# Fitting a helical minibinder to a methionine sulfoxide reductase

This site poses a problem of mixed chemistry. Exposed aromatic rings lie among cysteines, charged side chains and backbone polar groups, so a binder must cover greasy surface while compensating any polar group it takes out of water. The target is peptide-methionine (S)-S-oxide reductase from Bacteroidota. All structures and outcomes here are computed, and none has been tested experimentally.

Target sequence: MKKIGFGGGCHWCTEAIFQALHGVELVEQGWISSVSPYDTFSEAVIVHFTKDINLEVLIEVHLLTHSSASAHSMRDKYRSAVYYFDDNDKAVIESVIGKLALENDTSYITQVLPFVDFRLNSENYLNYYKKDKHKPFCLTNINPKLTAIRKKFGQQVRTDF

Starting binder sequence: HESDQEKRDLAFQIHIDKAQEHPEHADRIRDIMERMAEALRKGLGSVDAIINAASAELRRVLQ

A model of the two together, with the target as the first chain:
């Protein structure tokens, strides 16, 4: 079981997106900090995944489902990042982002940062989509992203989600 | 220049943050956010007008 962190979108949405993927076993929703100057806590998830999903797919899903090319004033709170737990993953993640930037003719602002610390969100805010996927927030912000990843990744998206 | 999608994303992130920061008001703030989401989905005004109305409601709750 491997771990990777993702930040950049609303962590309620990000939780649902990764929970929808076959090969993802657990998504922890909260805040991640890294090393200076990124040592403040920023909205993020930790994704626990098996060999049934490739790290490259996880990264592409993240880049597809948040504004990964946009620098805006709130980026300290909503840092666009991939957080690695294993130093050996840093170069792999950088290579994947670079490859996708060429393929999509896009300059991603997404950073590759070491994981330092995590704060879990309270139970009241976990699993927002799973608790009631018919809420207007879910229909407006989550379902379109799920549709996009189903179209691109097919069988990697859980059929019961 | 923020796109409409970026404005929506930031507005939702702010309401979610405020609900998490203010547990005593969390249900009220979530209700504001869900009504904003419904208005955006149904096109019940401009994106700016819908977000501004939700922001005004949020400020009143937090006063």
């Amino acid at each position: 079981m491997k771990k990777i962190g993702f930040g950049g979108g609303c962590h309620w949405c990000t939780e649902a997106i990764f929970q929808a993927l076959h090969g993802v076993e657990l998504v922890e929703q909260g805040w991640i900090s890294s090393v200076s100057p990124y040592d403040t806590f920023s909205e993020a998830v930790i994704v626990h995944f098996t060999k049934d999903i490739n790290l490259e797919v996880l990264i592409e899903v993240h880049l597809l489902t948040h504004s990964s090319a946009s620098a805006h004033s709130m980026r300290d709170k909503y840092r666009s990042a991939v957080y690695y737990f294993d130093d050996n993953d840093k170069a792999v993640i950088e290579s994947v982002i670079g490859k996708l930037a060429l393929e999509n003719d896009t300059s991603y602002i997404t950073q590759v940062l070491p994981f330092v610390d995590f704060r879990l969100n309270s139970e009241n805010y976990l699993n927002y989509y799973k608790k009631d996927k018919h809420k207007p927030f879910c229909l407006t912000n989550i379902n379109p992203k799920l549709t996009a990843i189903r179209k691109k990744f097919g069988q990697q998206v859980r059929t019961d989600f | 220049h923020e796109s409409d999608q970026e404005k929506r994303d930031l507005a939702f992130q702010i309401h979610i943050d405020k609900a998490q920061e203010h547990p005593e008001h969390a249900d009220r703030i979530r209700d504001i956010m869900e009504r904003m989401a419904e208005a955006l989905r149904k096109g019940l005004g401009s994106v700016d007008a819908i977000i501004n109305a939700a922001s005004a409601e949020l400020r009143r709750v937090l006063q």

The 63-residue binder meets the target with its first two helices. Each mutant carries one or more swaps in the binder and is compared with the baseline, the best design so far.

## 1. E34F

Variant E34F shows a large loss in predicted affinity. In the baseline, E34 on helix 2 hydrogen-bonds to target Y128 and the backbone of F137, while lying against K135 and F137. Phenylalanine can form neither bond, which may explain why the mutant has no reliable bound arrangement.

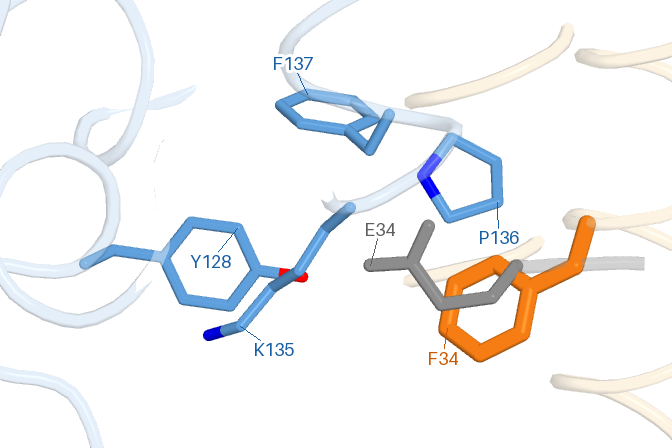
E34F with target Y128, K135, P136 and F137, showing the old side chain in gray, the new in orange and target residues in blue. The close-ups each come from a single predicted structure, whose polar contacts are dashed; the text follows the consensus of the predictions, so the two can differ.

## 2. M33D

The sequence containing M33D is predicted to bind far more loosely. M33, on helix 2, rests against the rings of target W12 and F137. Aspartate is shorter and costly to remove from water, so it probably suits this aromatic patch poorly. The mutant cannot be placed with confidence.

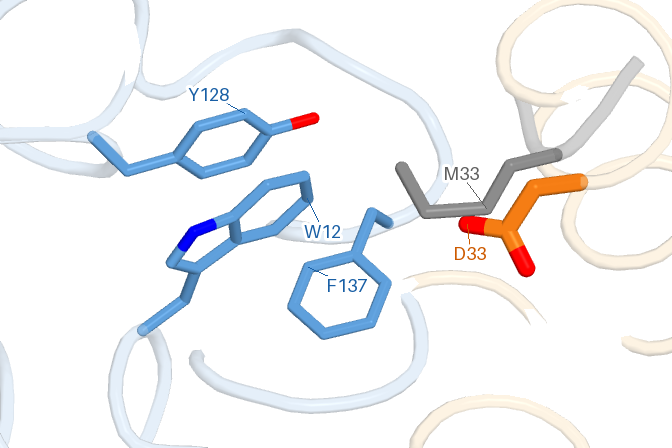
M33D beside target W12, Y128 and F137.

## 3. I14V/E34F

With I14V/E34F, modelled binding worsens sharply, and no dependable complex emerges. I14 on helix 1 only grazes target Y78, whereas E34 supplies hydrogen bonds to target Y128 and F137. E34F alone already causes a large loss, so we learn little about shortening I14.

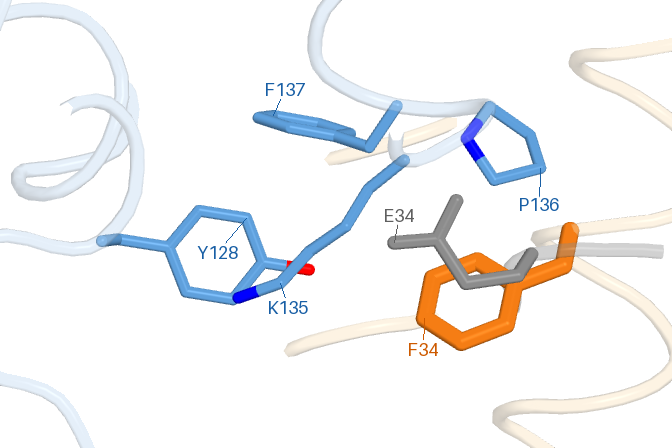
The E34F swap of this pair, with target Y128, K135, P136 and F137.

## 4. A37T

Per the model, A37T probably impairs recognition severely. A37 on helix 2 sets its methyl group against target P136 and F137, and its backbone hydrogen-bonds to T140. The mutant's placement is uncertain, but a reasonable inference is that branched threonine needs more room than this close approach allows.

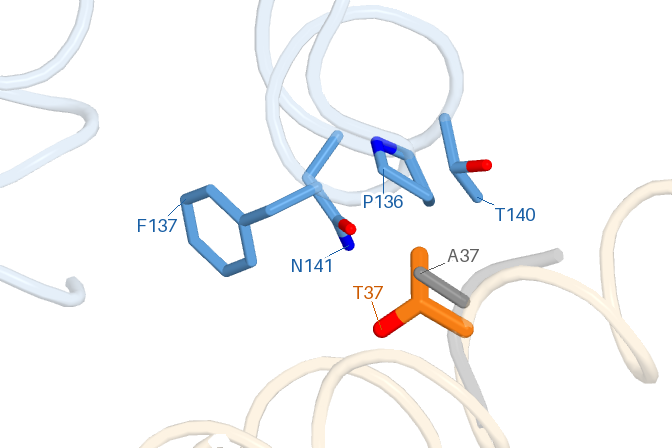
A37T near target P136, F137, T140 and N141.

## 5. I16Y

Variant I16Y suffers a steep drop in computed affinity. From helix 1, I16 nestles among target C10, W12 and F137. Tyrosine brings a long, rigid ring with a polar tip, which likely fits badly in a space suited to a compact hydrocarbon. No convincing binding mode remains.

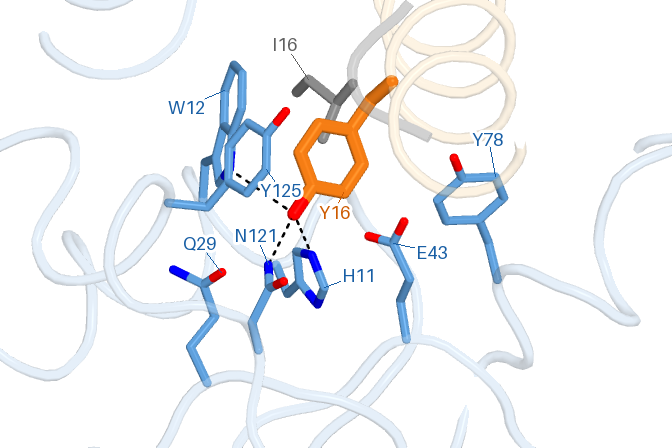
I16Y with target H11, W12, Q29, E43, Y78, N121 and Y125.

## 6. D9P

The D9P sequence is expected to bind much more weakly, with no well-defined position on the target. Baseline D9 only brushes target S67 and N141, so lost contacts explain little. Proline lacks a backbone amide hydrogen and may distort helix 1, which carries much of the interface.

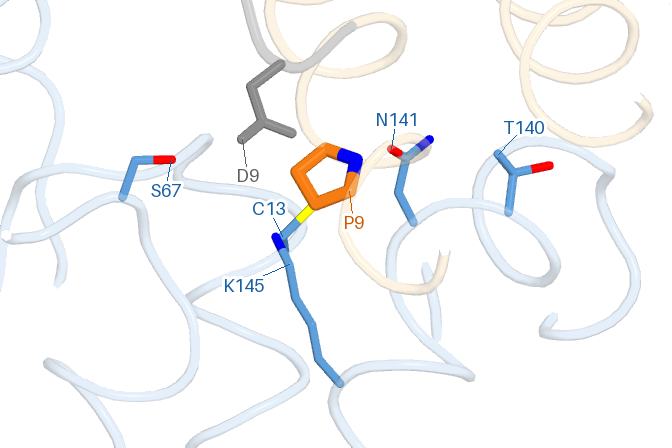
D9P laid onto the baseline pose, with target C13, S67, T140, N141 and K145.

## 7. E34V/R41K

For E34V/R41K, predicted binding worsens greatly and the complex is unresolved. Both swaps lie on helix 2. Valine cannot reproduce the hydrogen bonds from E34 to target Y128 and F137, and lysine may alter the contact R41 makes with target L139. The first swap is chemically more drastic, but neither is tested alone.

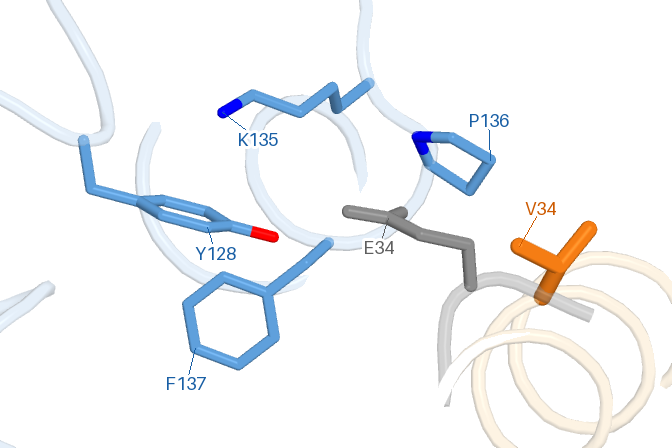
The E34V swap beside target Y128, K135, P136 and F137.

## 8. F12R/I16L

The model suggests that F12R/I16L strongly impairs recognition, leaving no trustworthy pose. On helix 1, F12 lies against target F137 and N141, and I16 against target C10, W12 and F137. Arginine brings charge to this largely nonpolar cluster, while leucine changes the branching. Either or both could be responsible.

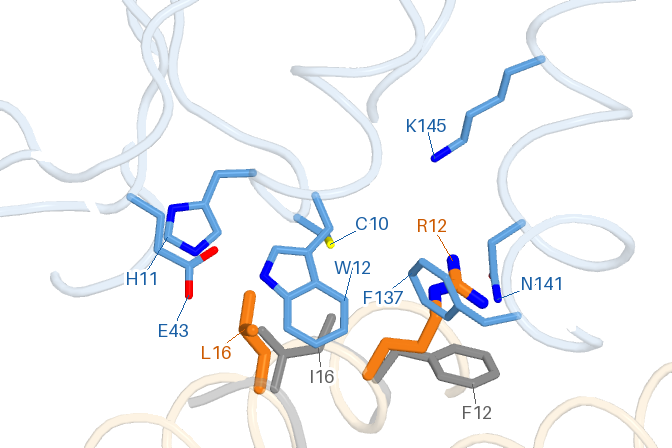
F12R/I16L laid onto the baseline pose, with target C10, H11, W12, E43, F137, N141 and K145.

## 9. A37K

Variant A37K gives a large loss in modelled affinity. A long, charged side chain replaces the methyl tucked against target P136 and F137, and the binder finds no clear seat. As with threonine, crowding probably keeps helix 2 from making its backbone hydrogen bond to target T140.

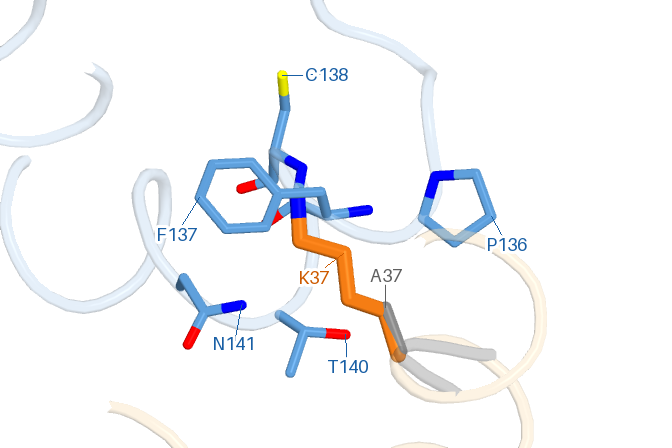
A37K laid onto the baseline pose, with target P136, F137, C138, T140 and N141.

## 10. D17H

The sequence containing D17H is computed to bind far less tightly. D17 on helix 1 forms a salt bridge with target K77 and both touches and hydrogen-bonds to Y78, although it sits near the target's negative E43. Histidine would relieve that repulsion, but losing the carboxylate and adding a ring apparently costs more. The new contacts cannot be assigned reliably.

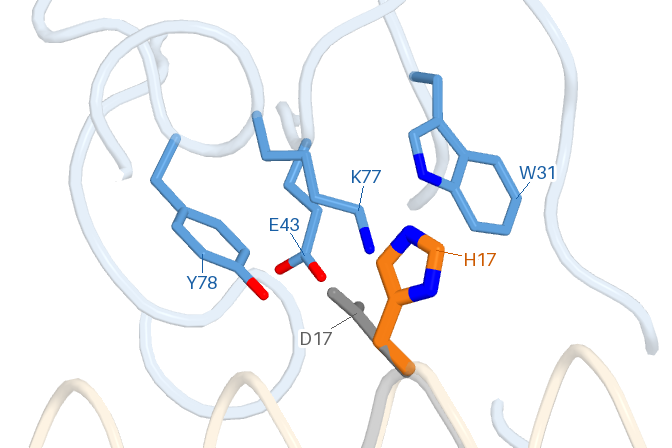
D17H laid onto the baseline pose, with target W31, E43, K77 and Y78.

## 11. F12L

With F12L, predicted binding worsens. Leucine still reaches target F137 and N141, but binder M33 loses its contact with target W12. Hydrophobic character seems sufficient to preserve the pose, while the broader phenylalanine ring may fill the space better and support neighbouring packing.

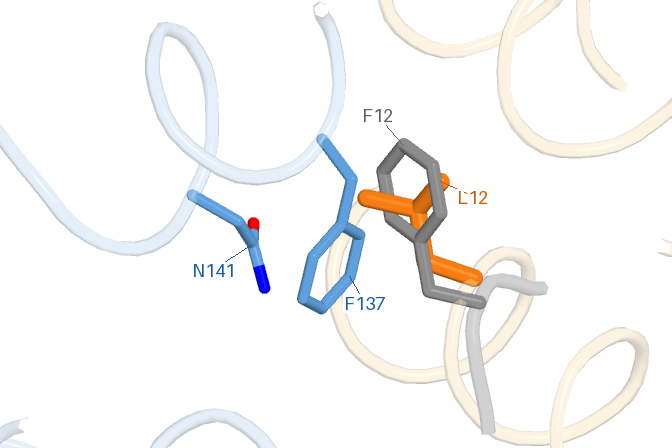
F12L against target F137 and N141.

## 12. E38Q

Per the model, E38Q probably leaves recognition intact. Either side chain on helix 2 leans on target P136, suggesting that this contact does not need a charge. Elsewhere, binder Q13 gains a backbone hydrogen bond to target Y78, and binder A26 meets target Y125, without clear benefit. The starting design remains the baseline.

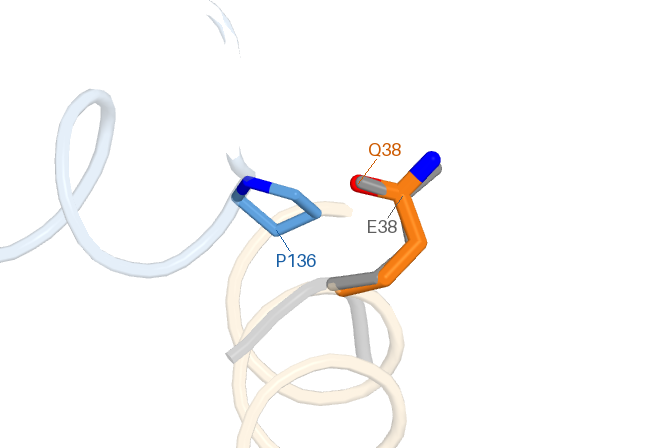
E38Q next to target P136.

## 13. R8M

Variant R8M shows a gain in predicted affinity. R8 on helix 1 has no persistent target contact, and methionine only skims target T140. Around it, however, binder Q5 gains a hydrogen bond to target N141, binder F12 reaches target T140, and binder D17 settles against target K77. The benefit may therefore be indirect, through a shift in how the helix sits. R8M enters the baseline.

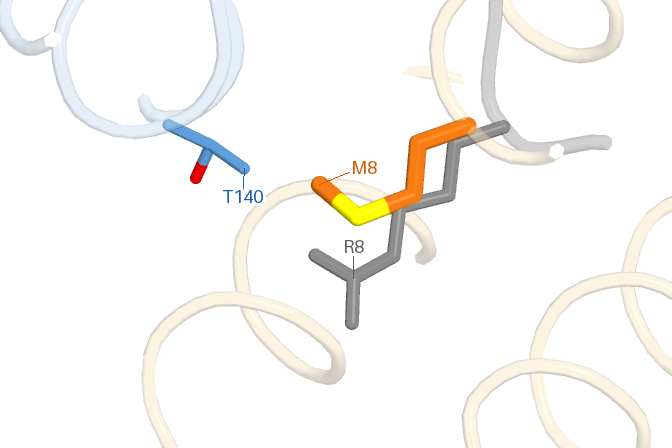
R8M near target T140.

## 14. Q5E

The sequence adding Q5E is predicted to bind more tightly. This helix 1 position gives up its hydrogen bond to target N141 and makes only glancing contact with S67. Binder L10 gains packing against target H72, while binder D17 loses its packing against target K77. These exchanges do not clearly explain the gain. The baseline now carries Q5E/R8M.

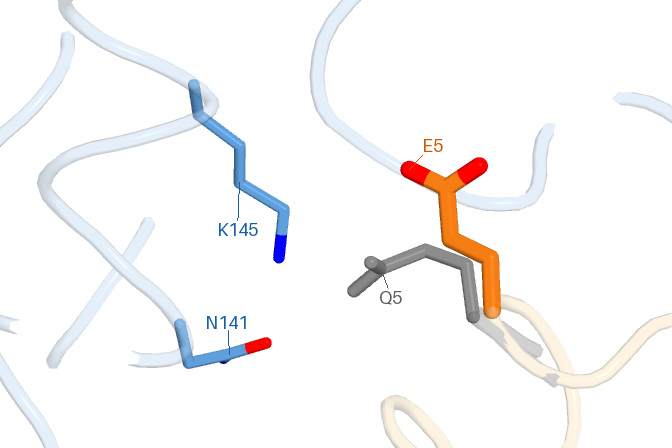
Q5E with target N141 and K145.

## 15. A37V

With A37V, modelled binding worsens drastically, and no credible complex forms. Valine is nonpolar, like the alanine facing target P136 and F137, but branched like threonine. This points to bulk as the likely difficulty, perhaps compounded by valine's weaker preference for helices.

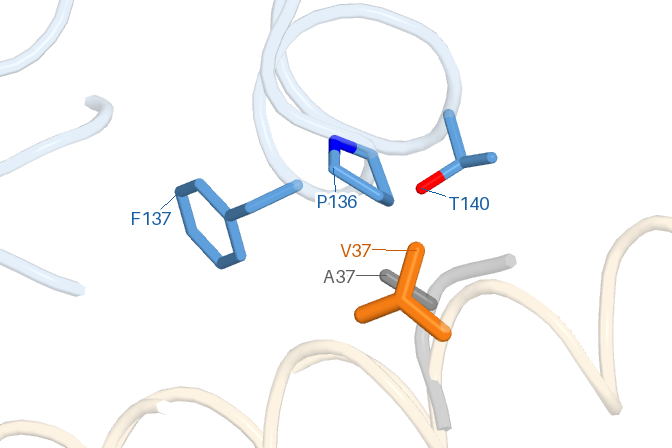
A37V beside target P136, F137 and T140.

## 16. L10Y

According to the model, L10Y probably weakens recognition greatly. L10 on helix 1 spans target H72, M74 and Y78, whereas tyrosine retains only M74. Hydrogen bonds also disappear from binder D9, Q13 and D17 to target S67, the G9 backbone and Y78, respectively. The larger ring plausibly nudges the helix out of position.

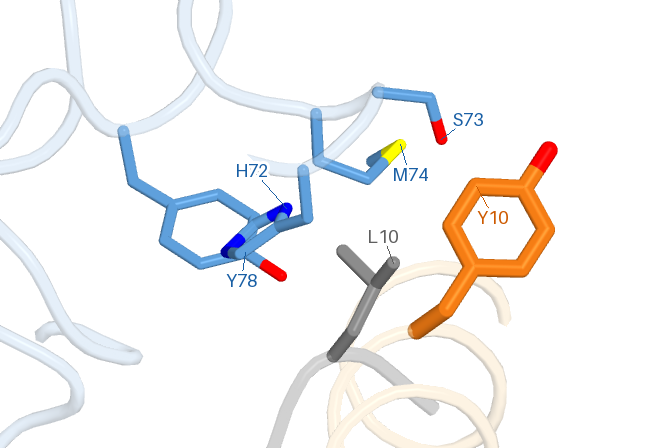
L10Y among target H72, S73, M74 and Y78.

## 17. E21K/R30L

Variant E21K/R30L brings a gain in computed affinity. On helix 1, E21K replaces a salt bridge to target K77 with a pairing of like charges. On helix 2, leucine takes over arginine's contact with target W12. Binder D9 also switches its hydrogen bond from target S67 to N141. A nonpolar partner for the tryptophan might outweigh the repulsion, but neither swap can be credited separately. Both join the baseline.

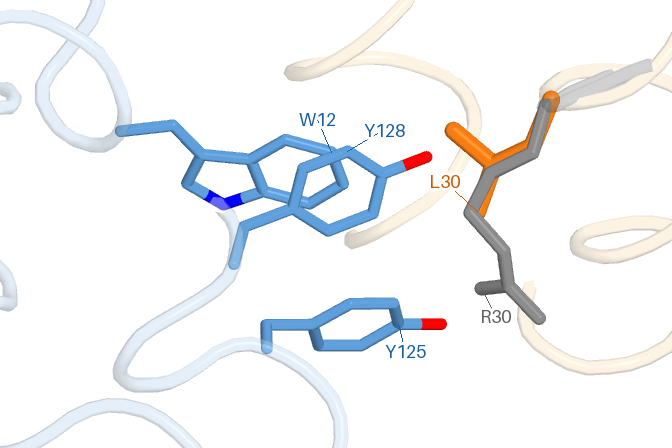
The R30L swap with target W12, Y125 and Y128.

## 18. A37S

The sequence containing A37S is expected to bind more loosely. Serine keeps the packing against target P136 and F137 and the backbone hydrogen bond to T140. However, binder D9 loses its bond to target N141, and binder L10 leaves target H72. Serine seems small enough to fit, though its hydroxyl may suit these rings less than a plain methyl does. The baseline keeps alanine.

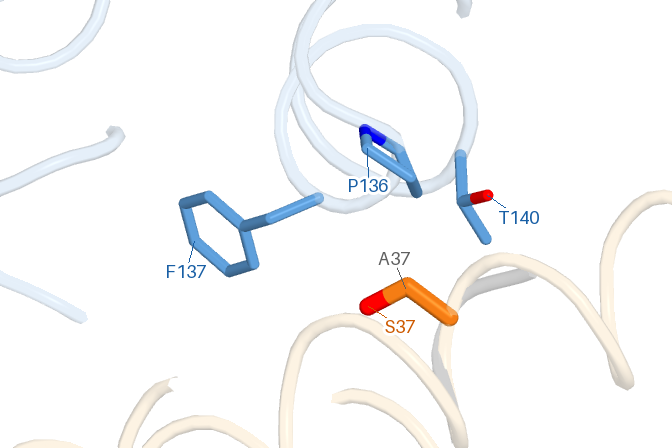
A37S against target P136, F137 and T140.

## What this target wants from a binder

The best design overall carries Q5E/R8M/E21K/R30L. Its interface is modelled with confidence, and its predicted binding is far better than that of the start.

Final sequence: HESDEEKMDLAFQIHIDKAQKHPEHADRILDIMERMAEALRKGLGSVDAIINAASAELRRVLQ

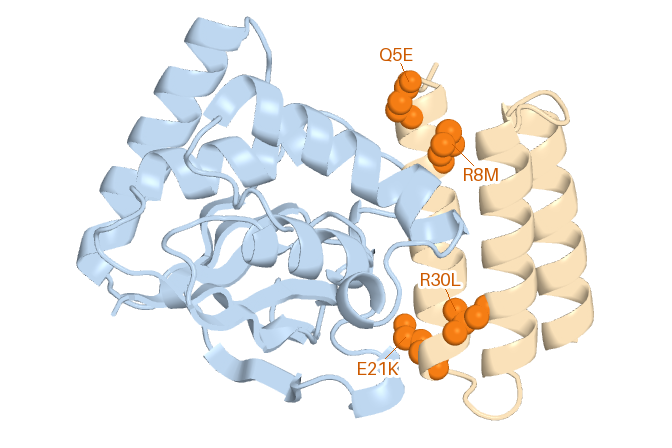
The whole final complex, with the target pale blue, the binder pale orange and the side chains of Q5E/R8M/E21K/R30L as orange spheres.

The predictions favor a closely fitted hydrophobic centre over target W12 and F137. The binder supplies it with an aromatic ring at 12, isoleucine at 16 and methionine at 33, joined by leucine at 30. Leucine at binder position 10 covers the separate patch of target H72, M74 and Y78. At binder position 37, alanine is preferred to every alternative tried, even serine.

Around this centre, the predictions favor specific polar partners: binder E34 for target Y128 and the F137 backbone, and binder D17 for target Y78. In the final model, binder D9 pairs with target N141 and K145. Binder Q13 bonds to target G9 and E43, and binder Q20 to target H11, W12 and N121, although no mutant tests either glutamine.

The predicted gains come from the margins of the interface: glutamate at binder position 5, methionine at 8, and lysine at 21 together with leucine at 30. The predictions argue against tyrosine at 10 or 16, added bulk at 37, aspartate at 33, proline at 9, and removal of the carboxylates at 17 and 34.